A tyrosine on a β-strand marked the binding site on the target, a PilZ domain-containing protein from Bdellovibrionales. It shared a largely hydrophobic sheet surface with a glycine, a leucine and a pair of phenylalanines.

Target sequence: MNKANSAFEDKGYFRRQYPRRAMKRKIGILCDGTYFVCESGEIGEGGMSIVTDYVLTEGHEVVVSFQVPGGDFVFLRGVVRSTQKKEGDHKVTHGLSFNQIAFSTKRQIRAFVSARTQSELN

Starting minibinder, 84 residues: SNKETISQIIDFLEDLLKKPSKPSKAKGFLRFAVWALKNMPLSEELREKIEIFEEIVEKVKDEETKKVALENLKEFIKILKKEL

Modelled complex:
């Protein structure tokens, strides 16, 4: 019996559309007037993950600032899309989507992601 | 580039001047901008001005201290625009 692969269950077009690369950097976060600094998990042209003690509300707008490795320090707007917490871990992981970002910033993120080493892929 | 990012920070700060926020929220916005600037490779002269502004931001706790910070923000934006 085929597992259901309907667009309803799979939601394929909501999946990650861009490759990602691990990035462990300090991220400045502003969400609804609350400012904090945390570390990133991974990044791609469409968004990033952050790891933090703060639980952000899904659907809320966020501003992030960080150094793109090999690029500029950037200032991006986005939306909180997901929250995941592993049992036994006091930190949560939020997935963020970027709103319309400048072409130059998108290109820098793409360059960083494309420079993944073979050891990172293995 | 630094200039593109500084321009975006200026736009963010100008939006703050247009939209009144309660003191705690305004402080958060200002601290976020200061953190971004402190992480950029800026001149020592500008770094010193950022530190002076940061001291004002850290004193925000009520409407009066918020007003002081926002008045100083107007001058700080002019300083940042010289980097463009």
């Amino acid at each position: 019996m085929n597992k259901a692969n309907s667009a309803f269950e799979d939601k394929g077009y909501f999946r990650r559309q861009y490759p990602r690369r691990a990035m462990k950097r300090k991220i400045g976060i502003l969400c609804d007037g609350t400012y904090f600094v945390c570390e990133s998990g991974e990044i791609g042209e469409g968004g990033m993950s952050i790891v933090t003690d703060y639980v952000l509300t899904e659907g809320h707008e966020v501003v992030v600032s960080f150094q793109v490795p090999g690029g500029d320090f950037v200032f991006l707007r986005g939306v909180v899309r997901s929250t995941q917490k592993k049992e036994g871990d006091h930190k949560v992981t939020h997935g963020l989507s970027f709103n319309q970002i400048a072409f130059s910033t998108k290109r820098q993120i793409r360059a960083f992601v494309s420079a993944r080493t073979q050891s990172e892929l293995n | 580039s630094n200039k593109e990012t500084i321009s975006q920070i200026i736009d963010f700060l100008e939006d703050l001047l247009k939209k009144p926020s309660k003191p705690s929220k305004a402080k958060g916005f200002l601290r976020f901008a200061v953190w971004a600037l402190k992480n950029m490779p800026l001149s020592e002269e500008l770094r010193e001005k950022i530190e002076i502004f940061e001291e004002i931001v850290e004193k925000v706790k009520d409407e009066e201290t918020k007003k002081v910070a926002l008045e100083n923000l107007k001058e700080f934006i002019k300083i940042l625009k010289k980097e463009l």

The binder laid two helices across this surface, helix 1 against the target's Phe73 and Phe75 and helix 2 reaching over to its Tyr35. Each mutant was compared with the parent, the best design at that point. All structures and effects on binding were computed, not measured.

## Tryptophan 35 to histidine

Binder Trp35, in helix 2, spanned the target's Lys26, Ile27, Gly28, Tyr35, Val37, Ser65 and Phe73. The histidine mutant was predicted to bind far worse. His35 touched and hydrogen-bonded to target Tyr35 alone, suggesting that a small polar ring could not stand in for the broad indole.

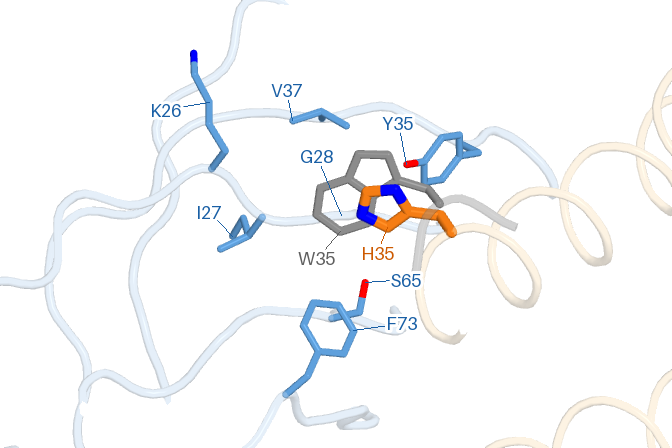
Tryptophan 35 (gray) to histidine (orange), with target residues including Gly28, Tyr35 and Phe73 in blue. Throughout, dashed lines are the polar contacts of just the one model drawn; the discussion ignores those that don't recur across predictions.

## Tryptophan 35 to glutamine

The same sheet-spanning tryptophan was replaced with glutamine. This mutant underperformed the parent in silico. Gln35 reached only target Tyr35, which binder Arg31 no longer touched. A new salt bridge from binder Asp15 to target Arg77 apparently did not offset the loss of nonpolar surface.

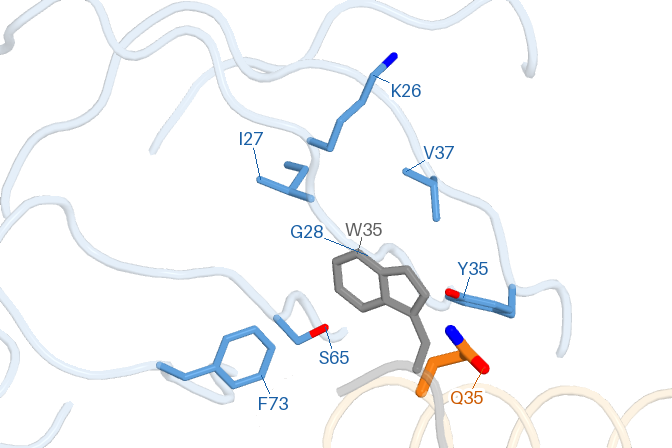
Tryptophan 35 to glutamine, beside target Gly28, Tyr35 and Phe73.

## Phenylalanine 12 to isoleucine

In helix 1, binder Phe12 rested against target Leu30 and Phe75. Isoleucine there made a far poorer predicted binder. The complex could not be modelled reliably, so contacts offered no explanation, although a shorter, branched side chain may have lacked the ring's reach.

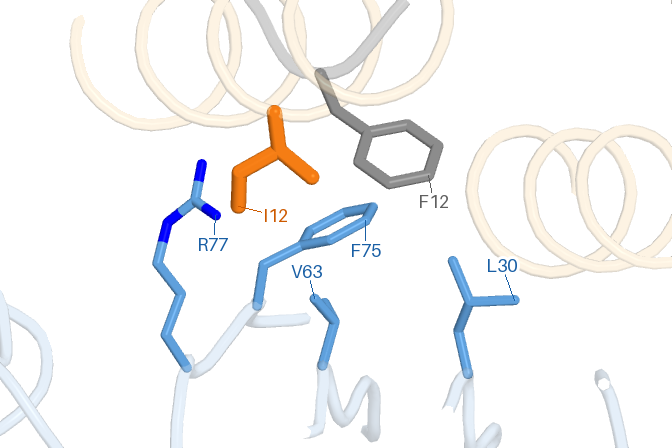
Phenylalanine 12 to isoleucine, with target Leu30, Val63, Phe75 and Arg77.

## Glycine 28 to asparagine

Binder Gly28, in helix 2, only grazed the target's Leu30, Gly33 and Tyr35. With asparagine in its place, the design was predicted to bind far better and became the parent. Asn28 lay against target Tyr35 and hydrogen-bonded to the backbone of target Gly33, probably filling space that glycine had left empty.

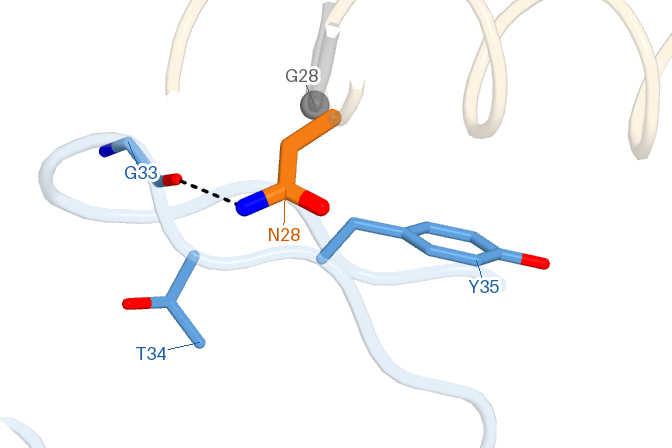
Glycine 28 to asparagine, next to target Gly33, Thr34 and Tyr35.

## Tryptophan 35 to methionine

In the Asn28 parent, methionine replaced binder Trp35, which covered the sheet around target Gly28. Predicted binding was about the same, and tryptophan was retained. Met35 touched only target Tyr35, much as histidine and glutamine had, so its contacts did not explain the difference. Its nonpolar character may have suited the patch, and binder Phe12 also gained contact with target Val63.

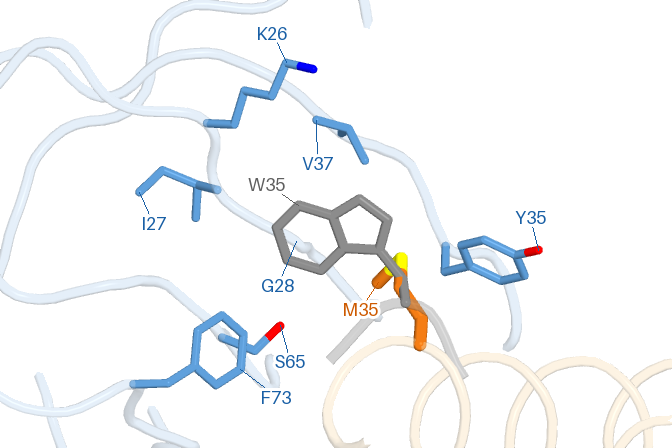
Tryptophan 35 to methionine, near target Gly28, Tyr35 and Val37.

## Threonine 5 to glutamate

Binder Thr5, in helix 1, touched target Phe73 and hydrogen-bonded to its backbone. The glutamate mutant underperformed by a wide margin in silico. Glu5 still met Phe73 but lost the hydrogen bond and sat close to target Asp72, where like charges probably repelled. The hydrogen bonds from binder Ser1 and Glu4 also disappeared.

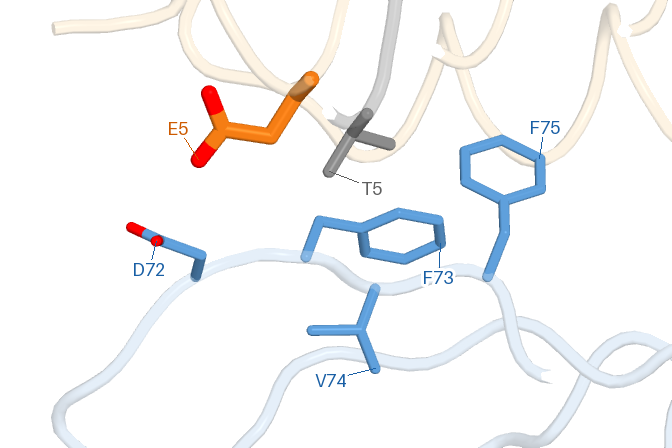
Threonine 5 to glutamate, alongside target Asp72, Phe73, Val74 and Phe75.

## Phenylalanine 32 to tryptophan

Binder Phe32, in helix 2, sat among the target's Gly28, Ile29, Leu30, Tyr35, Val63, Val64, Ser65 and Phe75. Its replacement with tryptophan was predicted to make binding far worse. No dependable binding arrangement emerged, perhaps because the larger ring did not fit the hollow that phenylalanine had occupied.

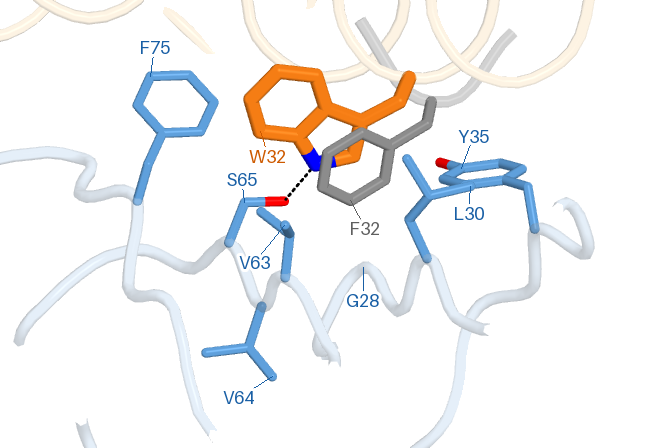
Phenylalanine 32 to tryptophan, among target Gly28, Leu30, Val63 and Phe75.

## Methionine 40 to phenylalanine

Binder Met40, in the loop after helix 2, leaned on target Phe73. The phenylalanine mutant was a poorer predicted binder. Phe40 kept that contact, but binder Gln8 parted from target Phe75 and binder Phe29 from target Gly33. The rigid ring may have nudged the helices where flexible methionine had adapted.

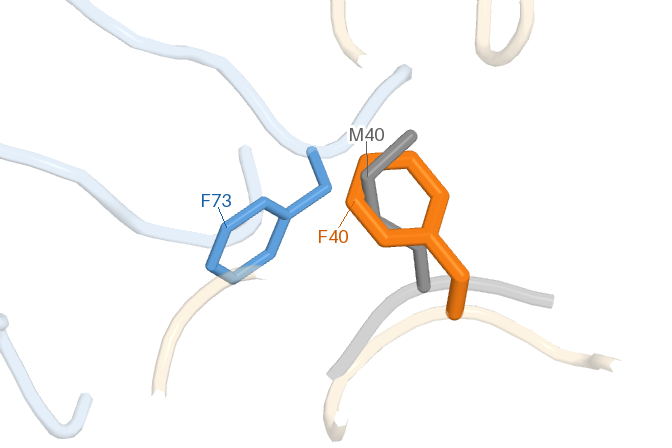
Methionine 40 to phenylalanine, beside target Phe73.

## Phenylalanine 12 to lysine

Lysine replaced binder Phe12, the partner of target Leu30 and Phe75. The mutant was predicted to bind far worse. The binder adopted a different position, and Lys12 made no lasting contact with the target. Together with the isoleucine result, this suggested a need for a large nonpolar ring.

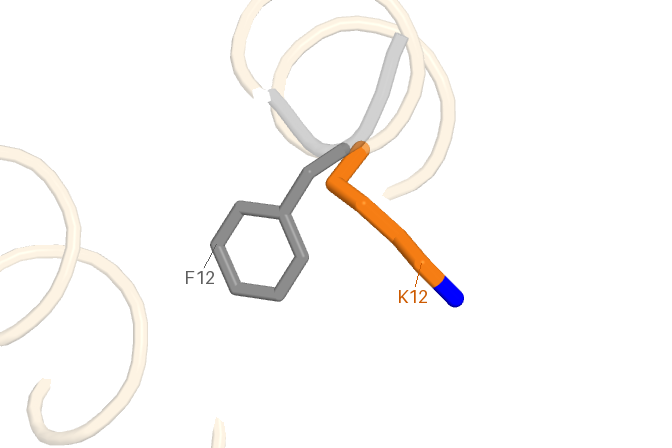
Phenylalanine 12 to lysine, with the parent binder superimposed on the mutant's pose and no target residue near enough to draw.

## Asparagine 28 to isoleucine

Binder Asn28, which touched target Tyr35 and hydrogen-bonded to target Gly33, was changed to isoleucine. The two designs performed comparably in silico, and asparagine stayed. Ile28 nestled against target Gly33, Thr34 and Tyr35 without the hydrogen bond, implying that nonpolar packing could serve about as well.

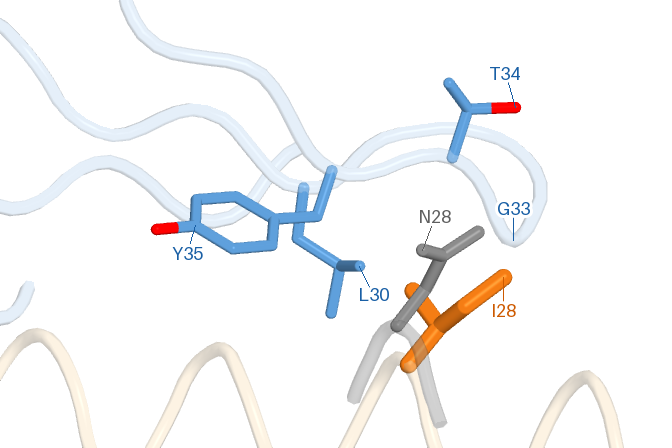
Asparagine 28 to isoleucine, with target Leu30, Gly33, Thr34 and Tyr35.

## Serine 1 to tyrosine

The binder's N-terminal Ser1 made a backbone hydrogen bond to target Asp72. Tyrosine left predicted binding essentially unchanged and was not carried forward. Tyr1 found no consistent partner, while binder Asn2 now touched Asp72. The chain end probably contributed little.

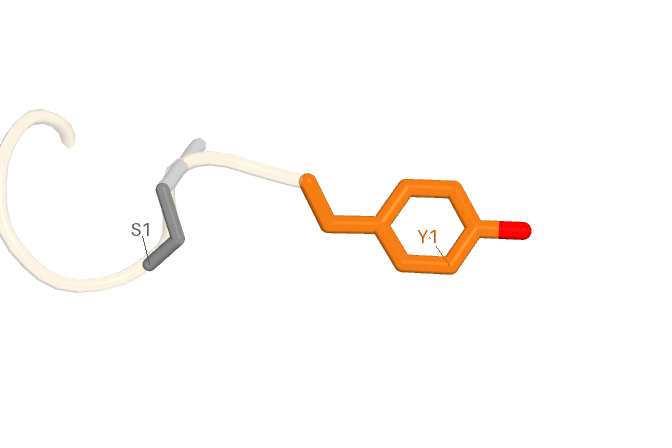
Serine 1 to tyrosine, with the parent binder overlaid on the mutant's pose and no target residue within drawing range.

## Tryptophan 35 to lysine

Binder Trp35, lying across target Ile27, Gly28, Val37 and their neighbours, was replaced with lysine. The result was a far poorer predicted binder. Lys35 met only target Tyr35, which lost its contacts with binder Asn28 and Arg31. Since methionine, of similar length, had been tolerated, the likely cause was charge on a hydrophobic patch.

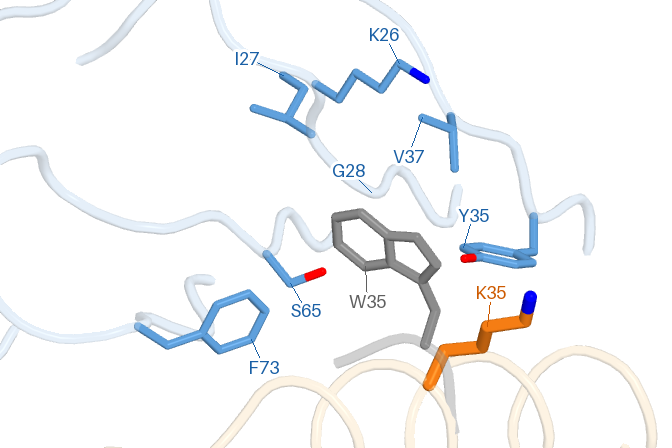
Tryptophan 35 to lysine, near target Lys26, Tyr35 and Val37.

## Tryptophan 35 to histidine alongside Asn28

Histidine again replaced binder Trp35 over the target's sheet, this time in the Asn28 parent. The mutant greatly underperformed in silico. As before, His35 engaged only target Tyr35, with a hydrogen bond, and binder Thr5 and Gln8 lost their packing against target Phe73 and Phe75, respectively. Asn28 apparently could not compensate for a polar residue here.

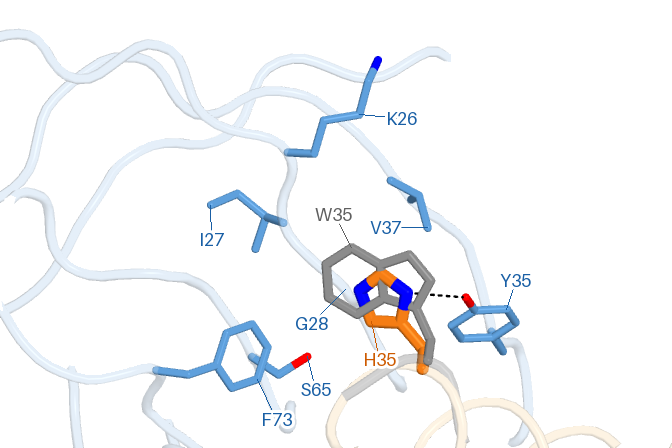
Tryptophan 35 to histidine, with target Gly28, Tyr35, Ser65 and Phe73.

## Phenylalanine 32 to arginine

Arginine replaced binder Phe32, which was enclosed by target residues including Leu30, Val63 and Phe75. This design was predicted to bind far worse, and its placement on the target was uncertain. Burying a charge was presumably costly, and the tryptophan result suggested that shape mattered as well.

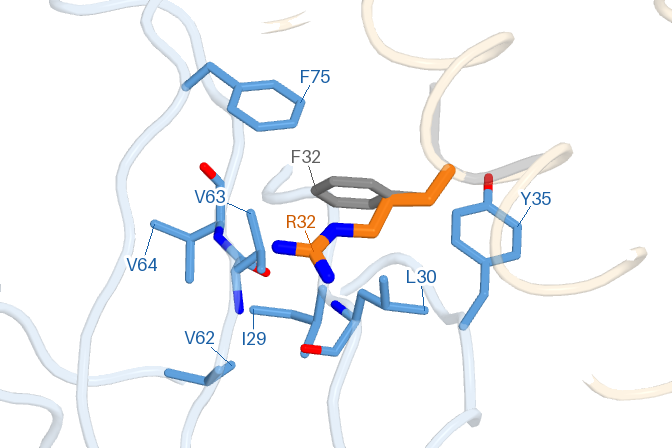
Phenylalanine 32 to arginine, with the mutant laid onto the parent's pose near target Leu30, Tyr35, Val63 and Phe75.

## Asparagine 28 to tryptophan

Binder Asn28, set against target Gly33 and Tyr35, was exchanged for tryptophan. The mutant was a much poorer predicted binder. Trp28 touched Tyr35 but made no bond to Gly33, and binder Thr5 and Ala36 no longer packed against target Phe73. A space that accepted asparagine or isoleucine was probably too small for an indole.

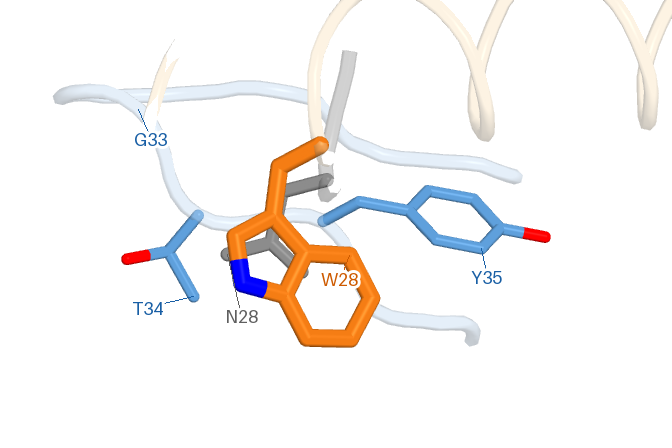
Asparagine 28 to tryptophan, beside target Gly33, Thr34 and Tyr35.

## Phenylalanine 29 to serine

Binder Phe29, in helix 2, contacted target Leu30 and Gly33. The serine mutant outperformed the parent in silico and took its place. Ser29 merely brushed Leu30, binder Ala36 left target Phe73, and binder Asp15 formed a salt bridge with target Arg77. That bridge had also appeared in poorer predicted binders, so the contacts did not fully explain the gain. Removing bulk may have let the helices settle more comfortably.

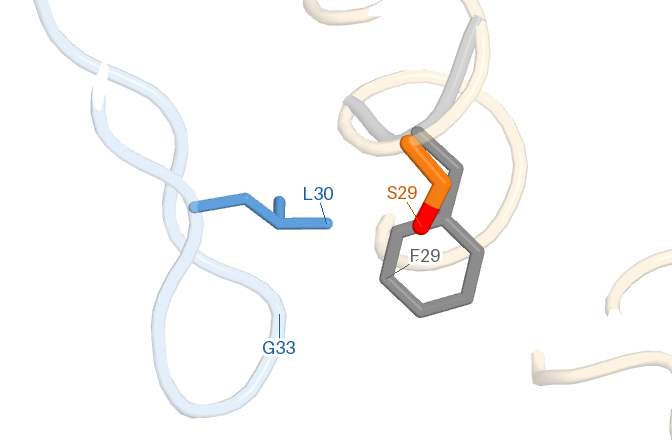
Phenylalanine 29 to serine, next to target Leu30 and Gly33.

## Lysine 25 to glutamate

In the Ser29 parent, glutamate replaced binder Lys25, a helix 2 residue touching target Gly33. The mutant was predicted to bind about equally well, and lysine was kept. Glu25 made the same contact, suggesting that charge mattered little at this edge.

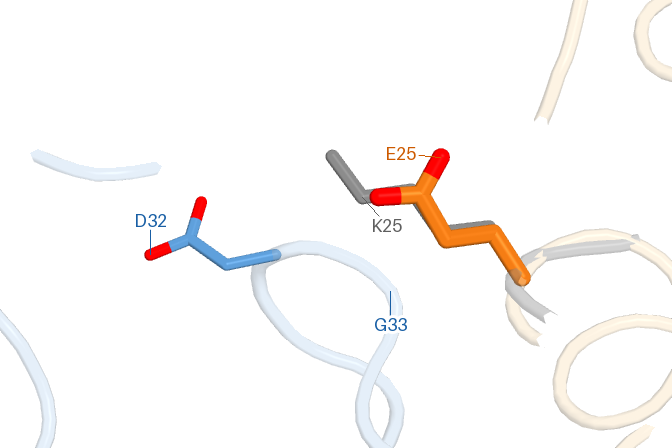
Lysine 25 to glutamate, near target Asp32 and Gly33.

## What the predictions favored

The best design combined glycine 28 to asparagine with phenylalanine 29 to serine, and was predicted to bind far better than the starting design, with a confidently modelled interface.

Final sequence: SNKETISQIIDFLEDLLKKPSKPSKAKNSLRFAVWALKNMPLSEELREKIEIFEEIVEKVKDEETKKVALENLKEFIKILKKEL

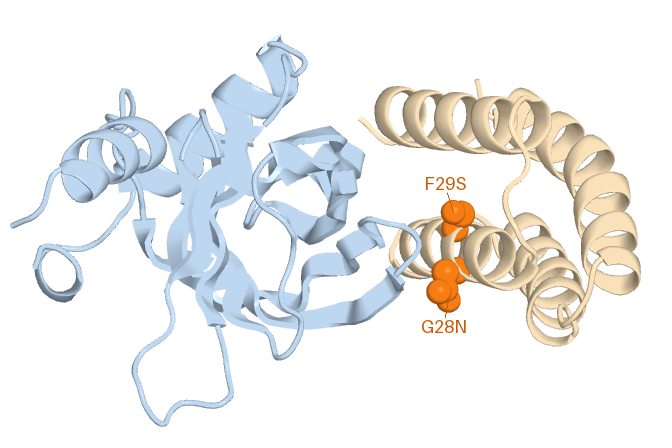
The final complex, with the target in pale blue, the binder in pale orange, and binder Asn28 and Ser29 as orange spheres.

The predictions favored a binder that covered the target's sheet with well-fitted hydrophobic side chains. Binder positions 12, 32 and 35 carried the interface, with phenylalanine preferred at the first two and tryptophan or methionine at the third. Around this core, they favored a medium-sized residue such as asparagine or isoleucine at 28, serine over phenylalanine at 29, methionine over phenylalanine at 40, and a threonine at 5 that hydrogen-bonded to the target's backbone. Binder positions 1 and 25 tolerated the replacements tried. The predictions disfavored polar or charged side chains in the core, a negative charge beside target Asp72, and rings as large as tryptophan's at binder positions 28 and 32.